# Reading an antibody interface with acyl carrier protein

The target is an acyl carrier protein from Actinomycetes: MKYGDLRSILVEAAGSVQQLDDGQEIIDADLYDLGYDSLALMEMAARIKERFDVDIPDEEVTDLRTLRHILDRVNSSTGATA

The starting antibody Fv, its heavy (HC) and light (LC) chains each numbered sequentially: VH: QVQLQESGPGLVKPSETLSLTCTVSGFSISYYAWHWVRQAPGKGLEWLGVIYYLGITKYNTPFTSRLTISVDTSKNQFSLKLSSVTAADTAVYYCARSEEGSLAHWGQGTLVTVSS VL: EIVLTQSPDFQSVTPKEKVTITCRASQSTRNFVHWYQQKPDQSPKLLIKHTSTLASGIPSRFSGSGSGTDFTLTINSLEAEDAATYYCQQNVNMIVTFGQGTKLEIK

A model of the two together, with the target as the first chain:
Amino acid sequence: MKYGDLRSILVEAAGSVQQLDDGQEIIDADLYDLGYDSLALMEMAARIKERFDVDIPDEEVTDLRTLRHILDRVNSSTGATA
Amino acid sequence: QVQLQESGPGLVKPSETLSLTCTVSGFSISYYAWHWVRQAPGKGLEWLGVIYYLGITKYNTPFTSRLTISVDTSKNQFSLKLSSVTAADTAVYYCARSEEGSLAHWGQGTLVTVSS
Amino acid sequence: EIVLTQSPDFQSVTPKEKVTITCRASQSTRNFVHWYQQKPDQSPKLLIKHTSTLASGIPSRFSGSGSGTDFTLTINSLEAEDAATYYCQQNVNMIVTFGQGTKLEIK
């Protein structure tokens, strides 16, 4: 999964934030500080599972806090021996 | 440009199920989050619950045993079913869309009266 | 659950005056308080999102401020059309809650 895919999934699930509309990079921003909540992150995890077949438990995805950490978590799962 | 419109029976008998549909036009229901909020006559706003396109839901605590929210993507609609209604469920029911927790788009509201 | 308590419940005000409505949260909301205006027989209308950001099409006489547990809505020069009920709202703990409302009337 690429960062652009993850960013699109976030916006589809919960909408854009002012920082994105202003063209700022948000990959390292705390998602809760941007205005997203736990339900938005859970929906994002469901969309990740639907598109990339990676299962991130709800309690894990809500603790990752940034898109970078979520991206790394997804890509470590796709690189792991199943 | 997004428009939300509530529809359903305006009168429901006690102990029956209240059923409402929100029709969304000008925007796809596969994006963002979709809410039901109600307001009893002369009272404040009461949030009922939210649904996302893939079925992630959350209901307000008093309603967890009686409330079902569902989405029908083929019709661009989401719906509410509230079972075992009483006179306390008489209210104007609103559907709304949220982005990052704020409810910027609301339907016009529909009054549902629970009466024998 | 986060309880939002508004003050005052009701206020009778004179046009052109500055009006301040407060909203106090029982727990920190991380600046995710939103404000709504509701006129009789109308749907709520979003005024302020994320504590201080003016919603599209809202007059600049409306402003919001606050952090943590204490938030305010300010109307800097009240117009007659601002007679309405005002609600604060939060969504931090996955459950949305509204304040009980503040009704403004024009003297």

Every structure and binding outcome here comes from computation rather than experiment.

## CDR-L2 and CDR-H2

Round 1. Does the LC H50W variant represent an improvement in binding?

Prediction: No; binding is about the same, so the starting design stays. In CDR-L2, histidine only grazes target L34, whereas tryptophan's larger ring rests against L34 and G35. Extra contact does not automatically bring a gain.

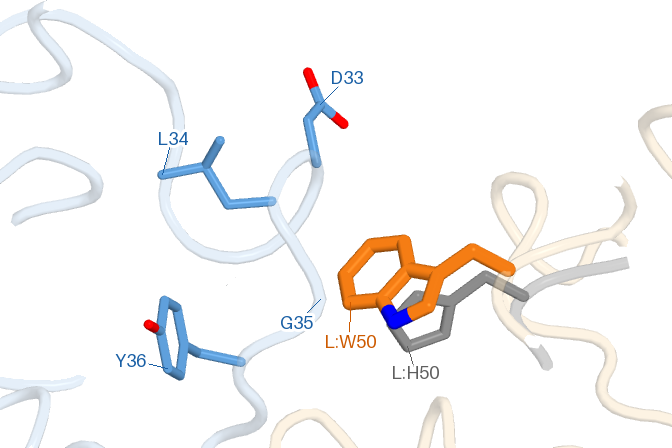
LC H50W beside target L34 and G35, with the old side chain gray, the new one orange and target residues blue. Dashes in these pictures mark polar contacts in a single prediction; a bond that most other predictions lack is treated as absent in the text.

Round 2. Would HC Y52G help or hurt the interaction?

Prediction: Hurt, badly. This CDR-H2 tyrosine lies against the target's helical residues A13, L39, A40 and E43. With glycine, no reliable binding arrangement emerges, plausibly because a broad packing surface disappears and the loop becomes more flexible.

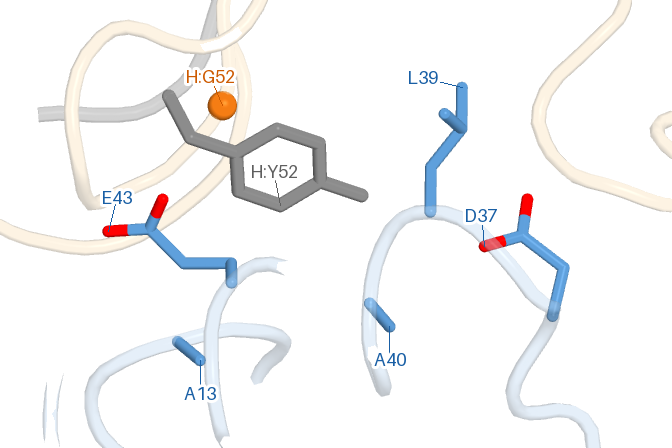
HC Y52G laid onto the earlier pose, near target A13, L39, A40 and E43.

## CDR-H3 and CDR-H2

Round 3. Is HC E100S a neutral change as far as binding goes?

Prediction: No, it's beneficial, and this becomes the best design so far. Both residues make a backbone-to-backbone hydrogen bond from CDR-H3 to target A14. Glutamate also bonds to the backbone of target S16 and V17 and leans on S16, V17 and Y36. Serine gives up that packing and bonds to the backbone of A14 and S16. A small hydroxyl may suit this stretch because it satisfies backbone groups without the cost of burying a charge.

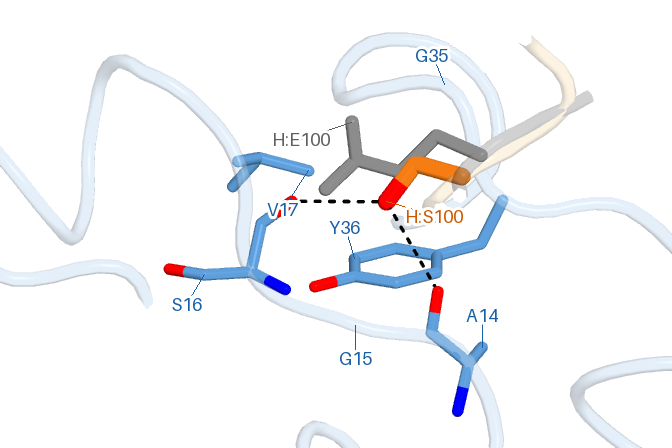
HC E100S with target A14, S16, V17 and Y36.

Round 4. After HC I56Q and HC S100D, does the binder hold the target more or less avidly?

Prediction: Far less avidly, it seems. In the best design so far, HC I56 in CDR-H2 sits against target M42 and E43, while HC S100 bonds to A14 and S16. The double mutant cannot be placed with confidence. Either a polar amide beside methionine or the return of a negative charge could be responsible.

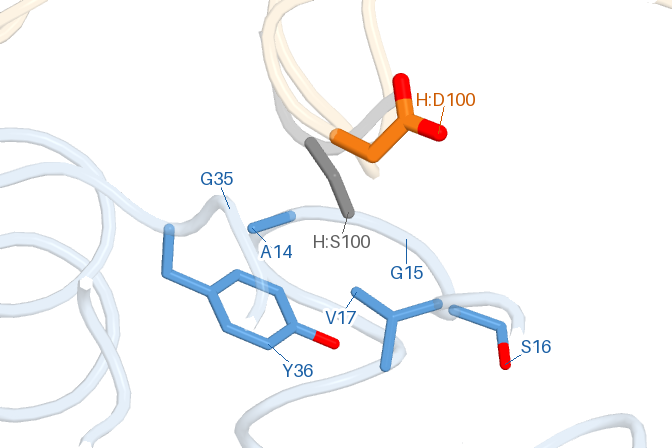
HC S100D laid onto the earlier pose, near target A14 through V17.

## CDR-L1

Round 5. Is LC F32P likely to make the binder stickier?

Prediction: No, likely much less sticky. The phenylalanine covers target D33, L34 and G35, and the proline variant has no dependable pose. A flat ring can lie close against glycine; proline removes that surface and may also distort CDR-L1.

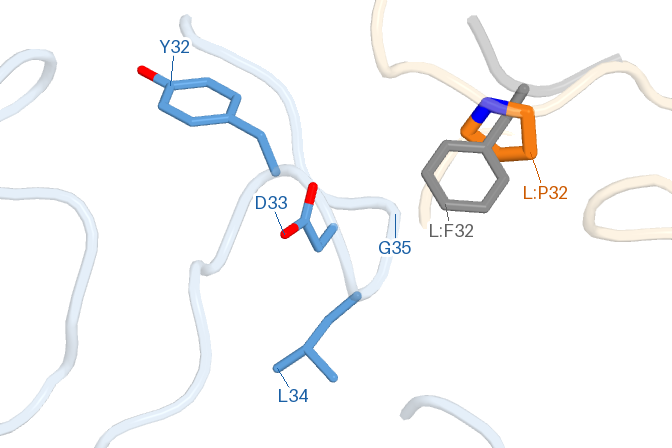
LC F32P laid onto the earlier pose, beside target Y32 through G35.

## CDR-H3, CDR-H2 and CDR-L3

Round 6. Would HC E99M make the binder better?

Prediction: Probably not; it looks far worse. At this CDR-H3 position, glutamate and methionine both merely brush target A14, so the contacts do not explain the drop.

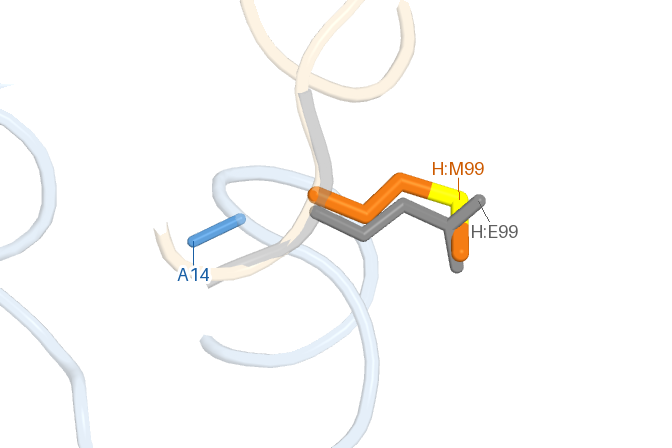
HC E99M beside target A14.

Round 7. Does the HC Y52R variant improve binding?

Prediction: No, it is a large regression. Tyrosine's contacts with target A13, L39, A40 and E43 give way to an uncertain placement. Although arginine could in principle pair with E43, the rest of the patch is nonpolar and probably suits a ring better than a flexible, charged chain.

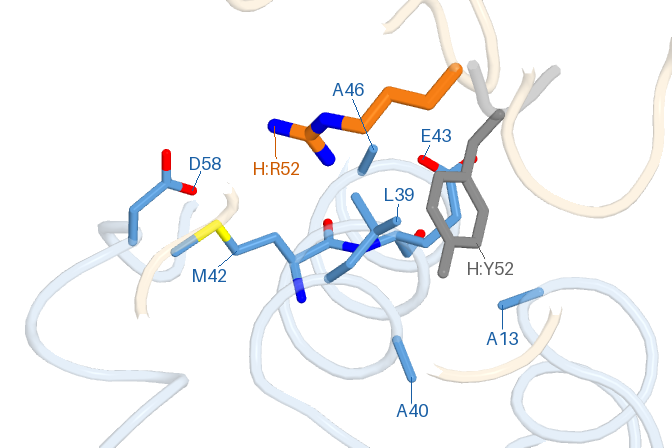
HC Y52R with target A13, L39, A40 and E43.

Round 8. Would HC E99W help or hurt?

Prediction: Hurt, severely. Glutamate only skims target A14, yet tryptophan leaves no convincing complex. Two hydrophobic replacements have now fared poorly, suggesting that the glutamate's charge or polarity matters indirectly, perhaps to the shape of CDR-H3.

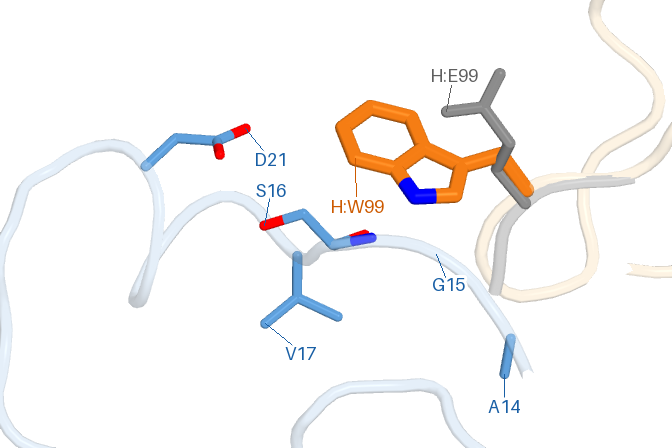
HC E99W laid onto the earlier pose, near target A14 through V17.

Round 9. Is HC Y52F together with LC N91R a neutral change?

Prediction: No, it's highly detrimental. Beforehand, HC Y52 covers the patch around target L39, and LC N91 in CDR-L3 lightly touches target G35 and D37; afterward, the binding geometry is unresolved. Phenylalanine keeps the ring but loses the hydroxyl, while arginine adds bulk and charge. Either might do the damage, so this round cannot show that the hydroxyl is essential.

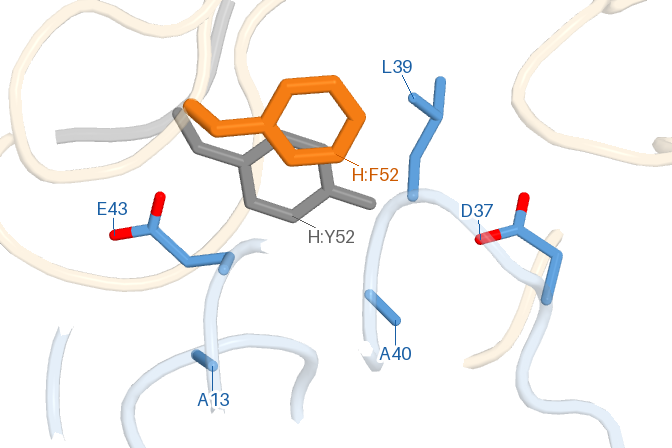
HC Y52F laid onto the earlier pose, near target D37, L39, A40 and E43.

Round 10. After HC Y53N, does the binder bind more or less avidly?

Prediction: Much less avidly, it seems. In the best design so far, this tyrosine makes only glancing contact with target E43 and R47, yet the asparagine variant finds no trustworthy pose. Such light contact hardly explains the loss; the ring may help organize CDR-H2.

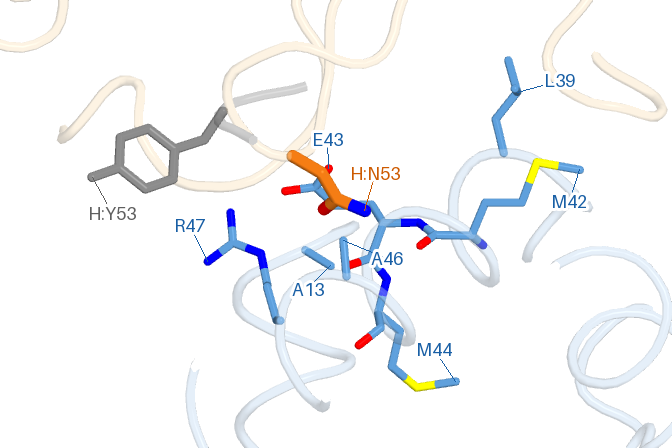
HC Y53N laid onto the earlier pose, near target E43 and R47.

Round 11. Are HC S100D and LC N91H likely to make the binder stickier?

Prediction: No, likely far less sticky. The serine bonds to target A14 and S16, and the asparagine grazes G35 and D37; their replacements cannot be positioned reliably. Aspartate cannot donate a side-chain hydrogen bond as serine does and appears in two poor pairs, making it a suspect, but it has not been tested alone.

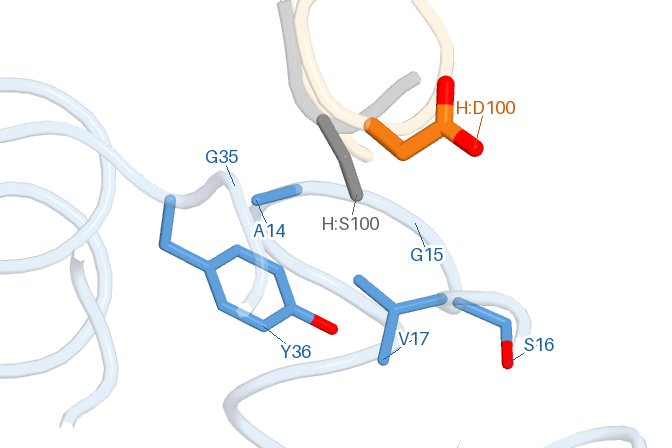
HC S100D laid onto the earlier pose, with target A14, S16, G35 and Y36.

## CDR-H1 and CDR-L1

Round 12. Would HC Y32S make the binder better?

Prediction: Probably not; it looks worse. The backbone hydrogen bond from CDR-H1 to target E12 survives, but the ring's packing against target A14 and G15 is gone. Elsewhere, LC F32 loses its packing against target D33. The surviving bond, which needs no particular side chain, may limit the harm.

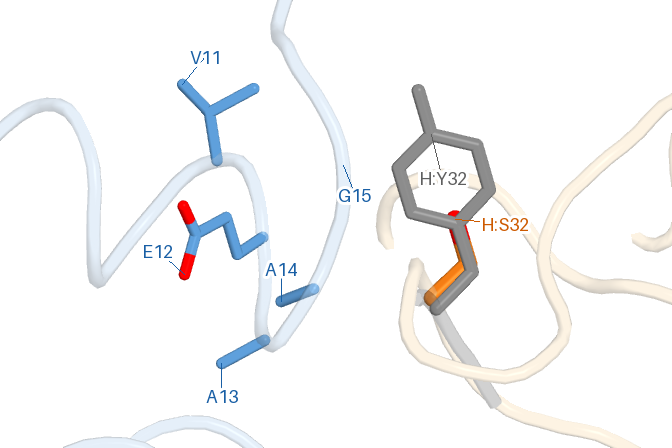
HC Y32S with target E12, A14 and G15.

Round 13. Does the variant with LC R30L and LC F32M represent an improvement?

Prediction: No, a steep regression. In the best design so far, LC R30 forms salt bridges with target D30 and D33, despite the nearby positive charge of target R65, and LC F32 lies over D33 through G35. No credible pose remains after the mutations. Leucine cannot form salt bridges and methionine lacks a flat ring, but their effects cannot be separated.

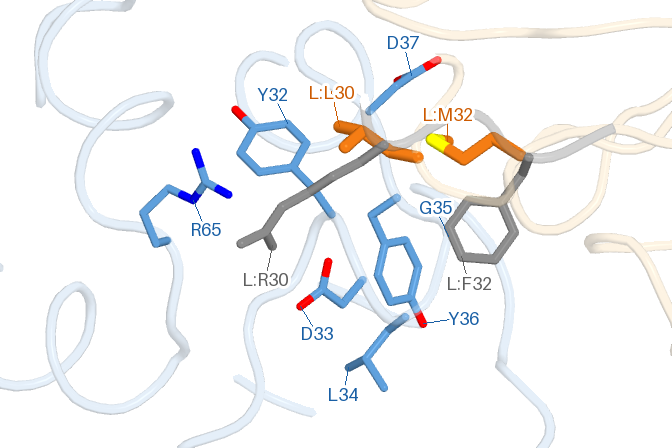
LC R30L and LC F32M laid onto the earlier pose, near target D33, G35 and R65.

## The contacts around target E43 and Q18

Round 14. Would HC L54S with LC T53E help or hurt?

Prediction: Help, and both join HC E100S in the best design so far. In CDR-H2, leucine lies along the target's helical E43, A46, R47 and E50. Serine gives up that packing, keeps the backbone hydrogen bond to E43 and adds a second bond to it. In CDR-L2, glutamate settles against target Q18, which threonine scarcely reaches. A hydroxyl may suit the largely charged helix face, and the longer glutamate may fill a gap, but neither mutation can be credited alone.

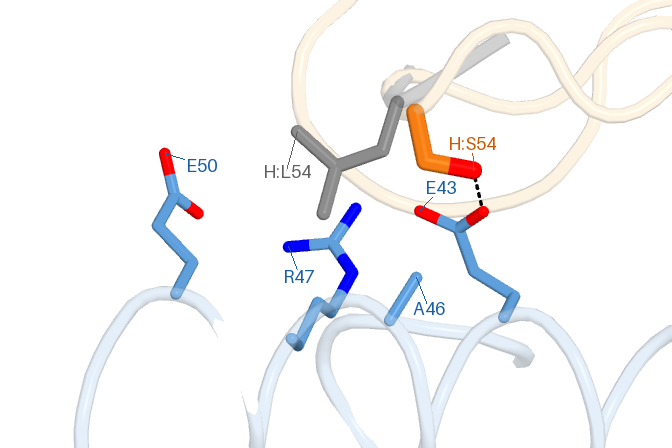
HC L54S with target E43, A46, R47 and E50.

Round 15. Is HC S54N neutral as far as binding goes?

Prediction: No, it's strongly detrimental. Serine makes two hydrogen bonds to target E43, whereas asparagine yields no well-defined complex. Polarity alone seems insufficient. Since the similarly sized leucine is accommodated in earlier designs, the amide's bonding geometry is a likelier problem than bulk.

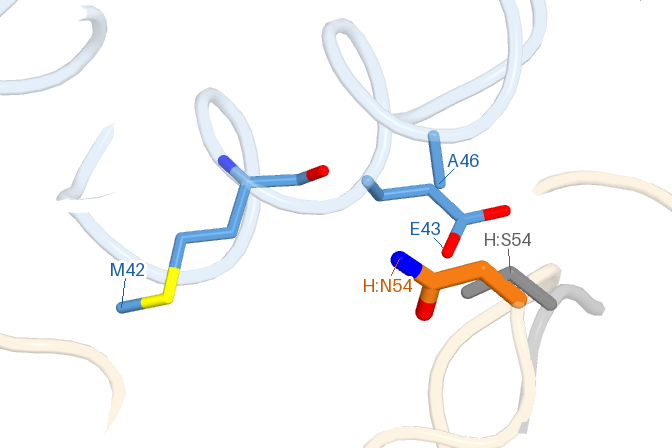
HC S54N laid onto the earlier pose, near target M42, E43 and A46.

## The whole interface

The best design overall carries HC E100S, HC L54S and LC T53E and is predicted to bind far better than the starting design: VH: QVQLQESGPGLVKPSETLSLTCTVSGFSISYYAWHWVRQAPGKGLEWLGVIYYSGITKYNTPFTSRLTISVDTSKNQFSLKLSSVTAADTAVYYCARSESGSLAHWGQGTLVTVSS VL: EIVLTQSPDFQSVTPKEKVTITCRASQSTRNFVHWYQQKPDQSPKLLIKHTSELASGIPSRFSGSGSGTDFTLTINSLEAEDAATYYCQQNVNMIVTFGQGTKLEIK

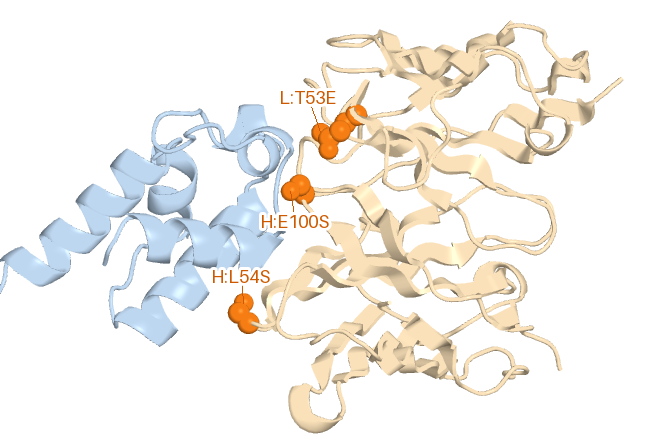
The final complex, with the target pale blue, the binder pale orange and the side chains that differ from the start as orange spheres.

What does this target want from a binder? The predictions favor aromatic surfaces at three main contacts: HC Y52 against target L39, A40 and E43; HC Y32 against target G15; and LC F32 against target Y32 and G35. They also favor small hydroxyl side chains for hydrogen bonding: serine at HC 100 for the backbone of target A14 and S16, and serine at HC 54 for target E43, the latter supported only in combination with LC E53 beside target Q18.

The favored design also keeps nonpolar HC I56 against target M42 and positive LC R30 paired with target D33, although neither is tested alone. HC Y53 and HC E99 appear worth preserving despite their modest contacts.

The predictions argue against stripping out the contact rings, placing hydrophobic residues at HC 99 or using asparagine at HC 54. More tentatively, because the evidence comes from paired mutations, they disfavor aspartate at HC 100 and arginine or histidine at LC 91.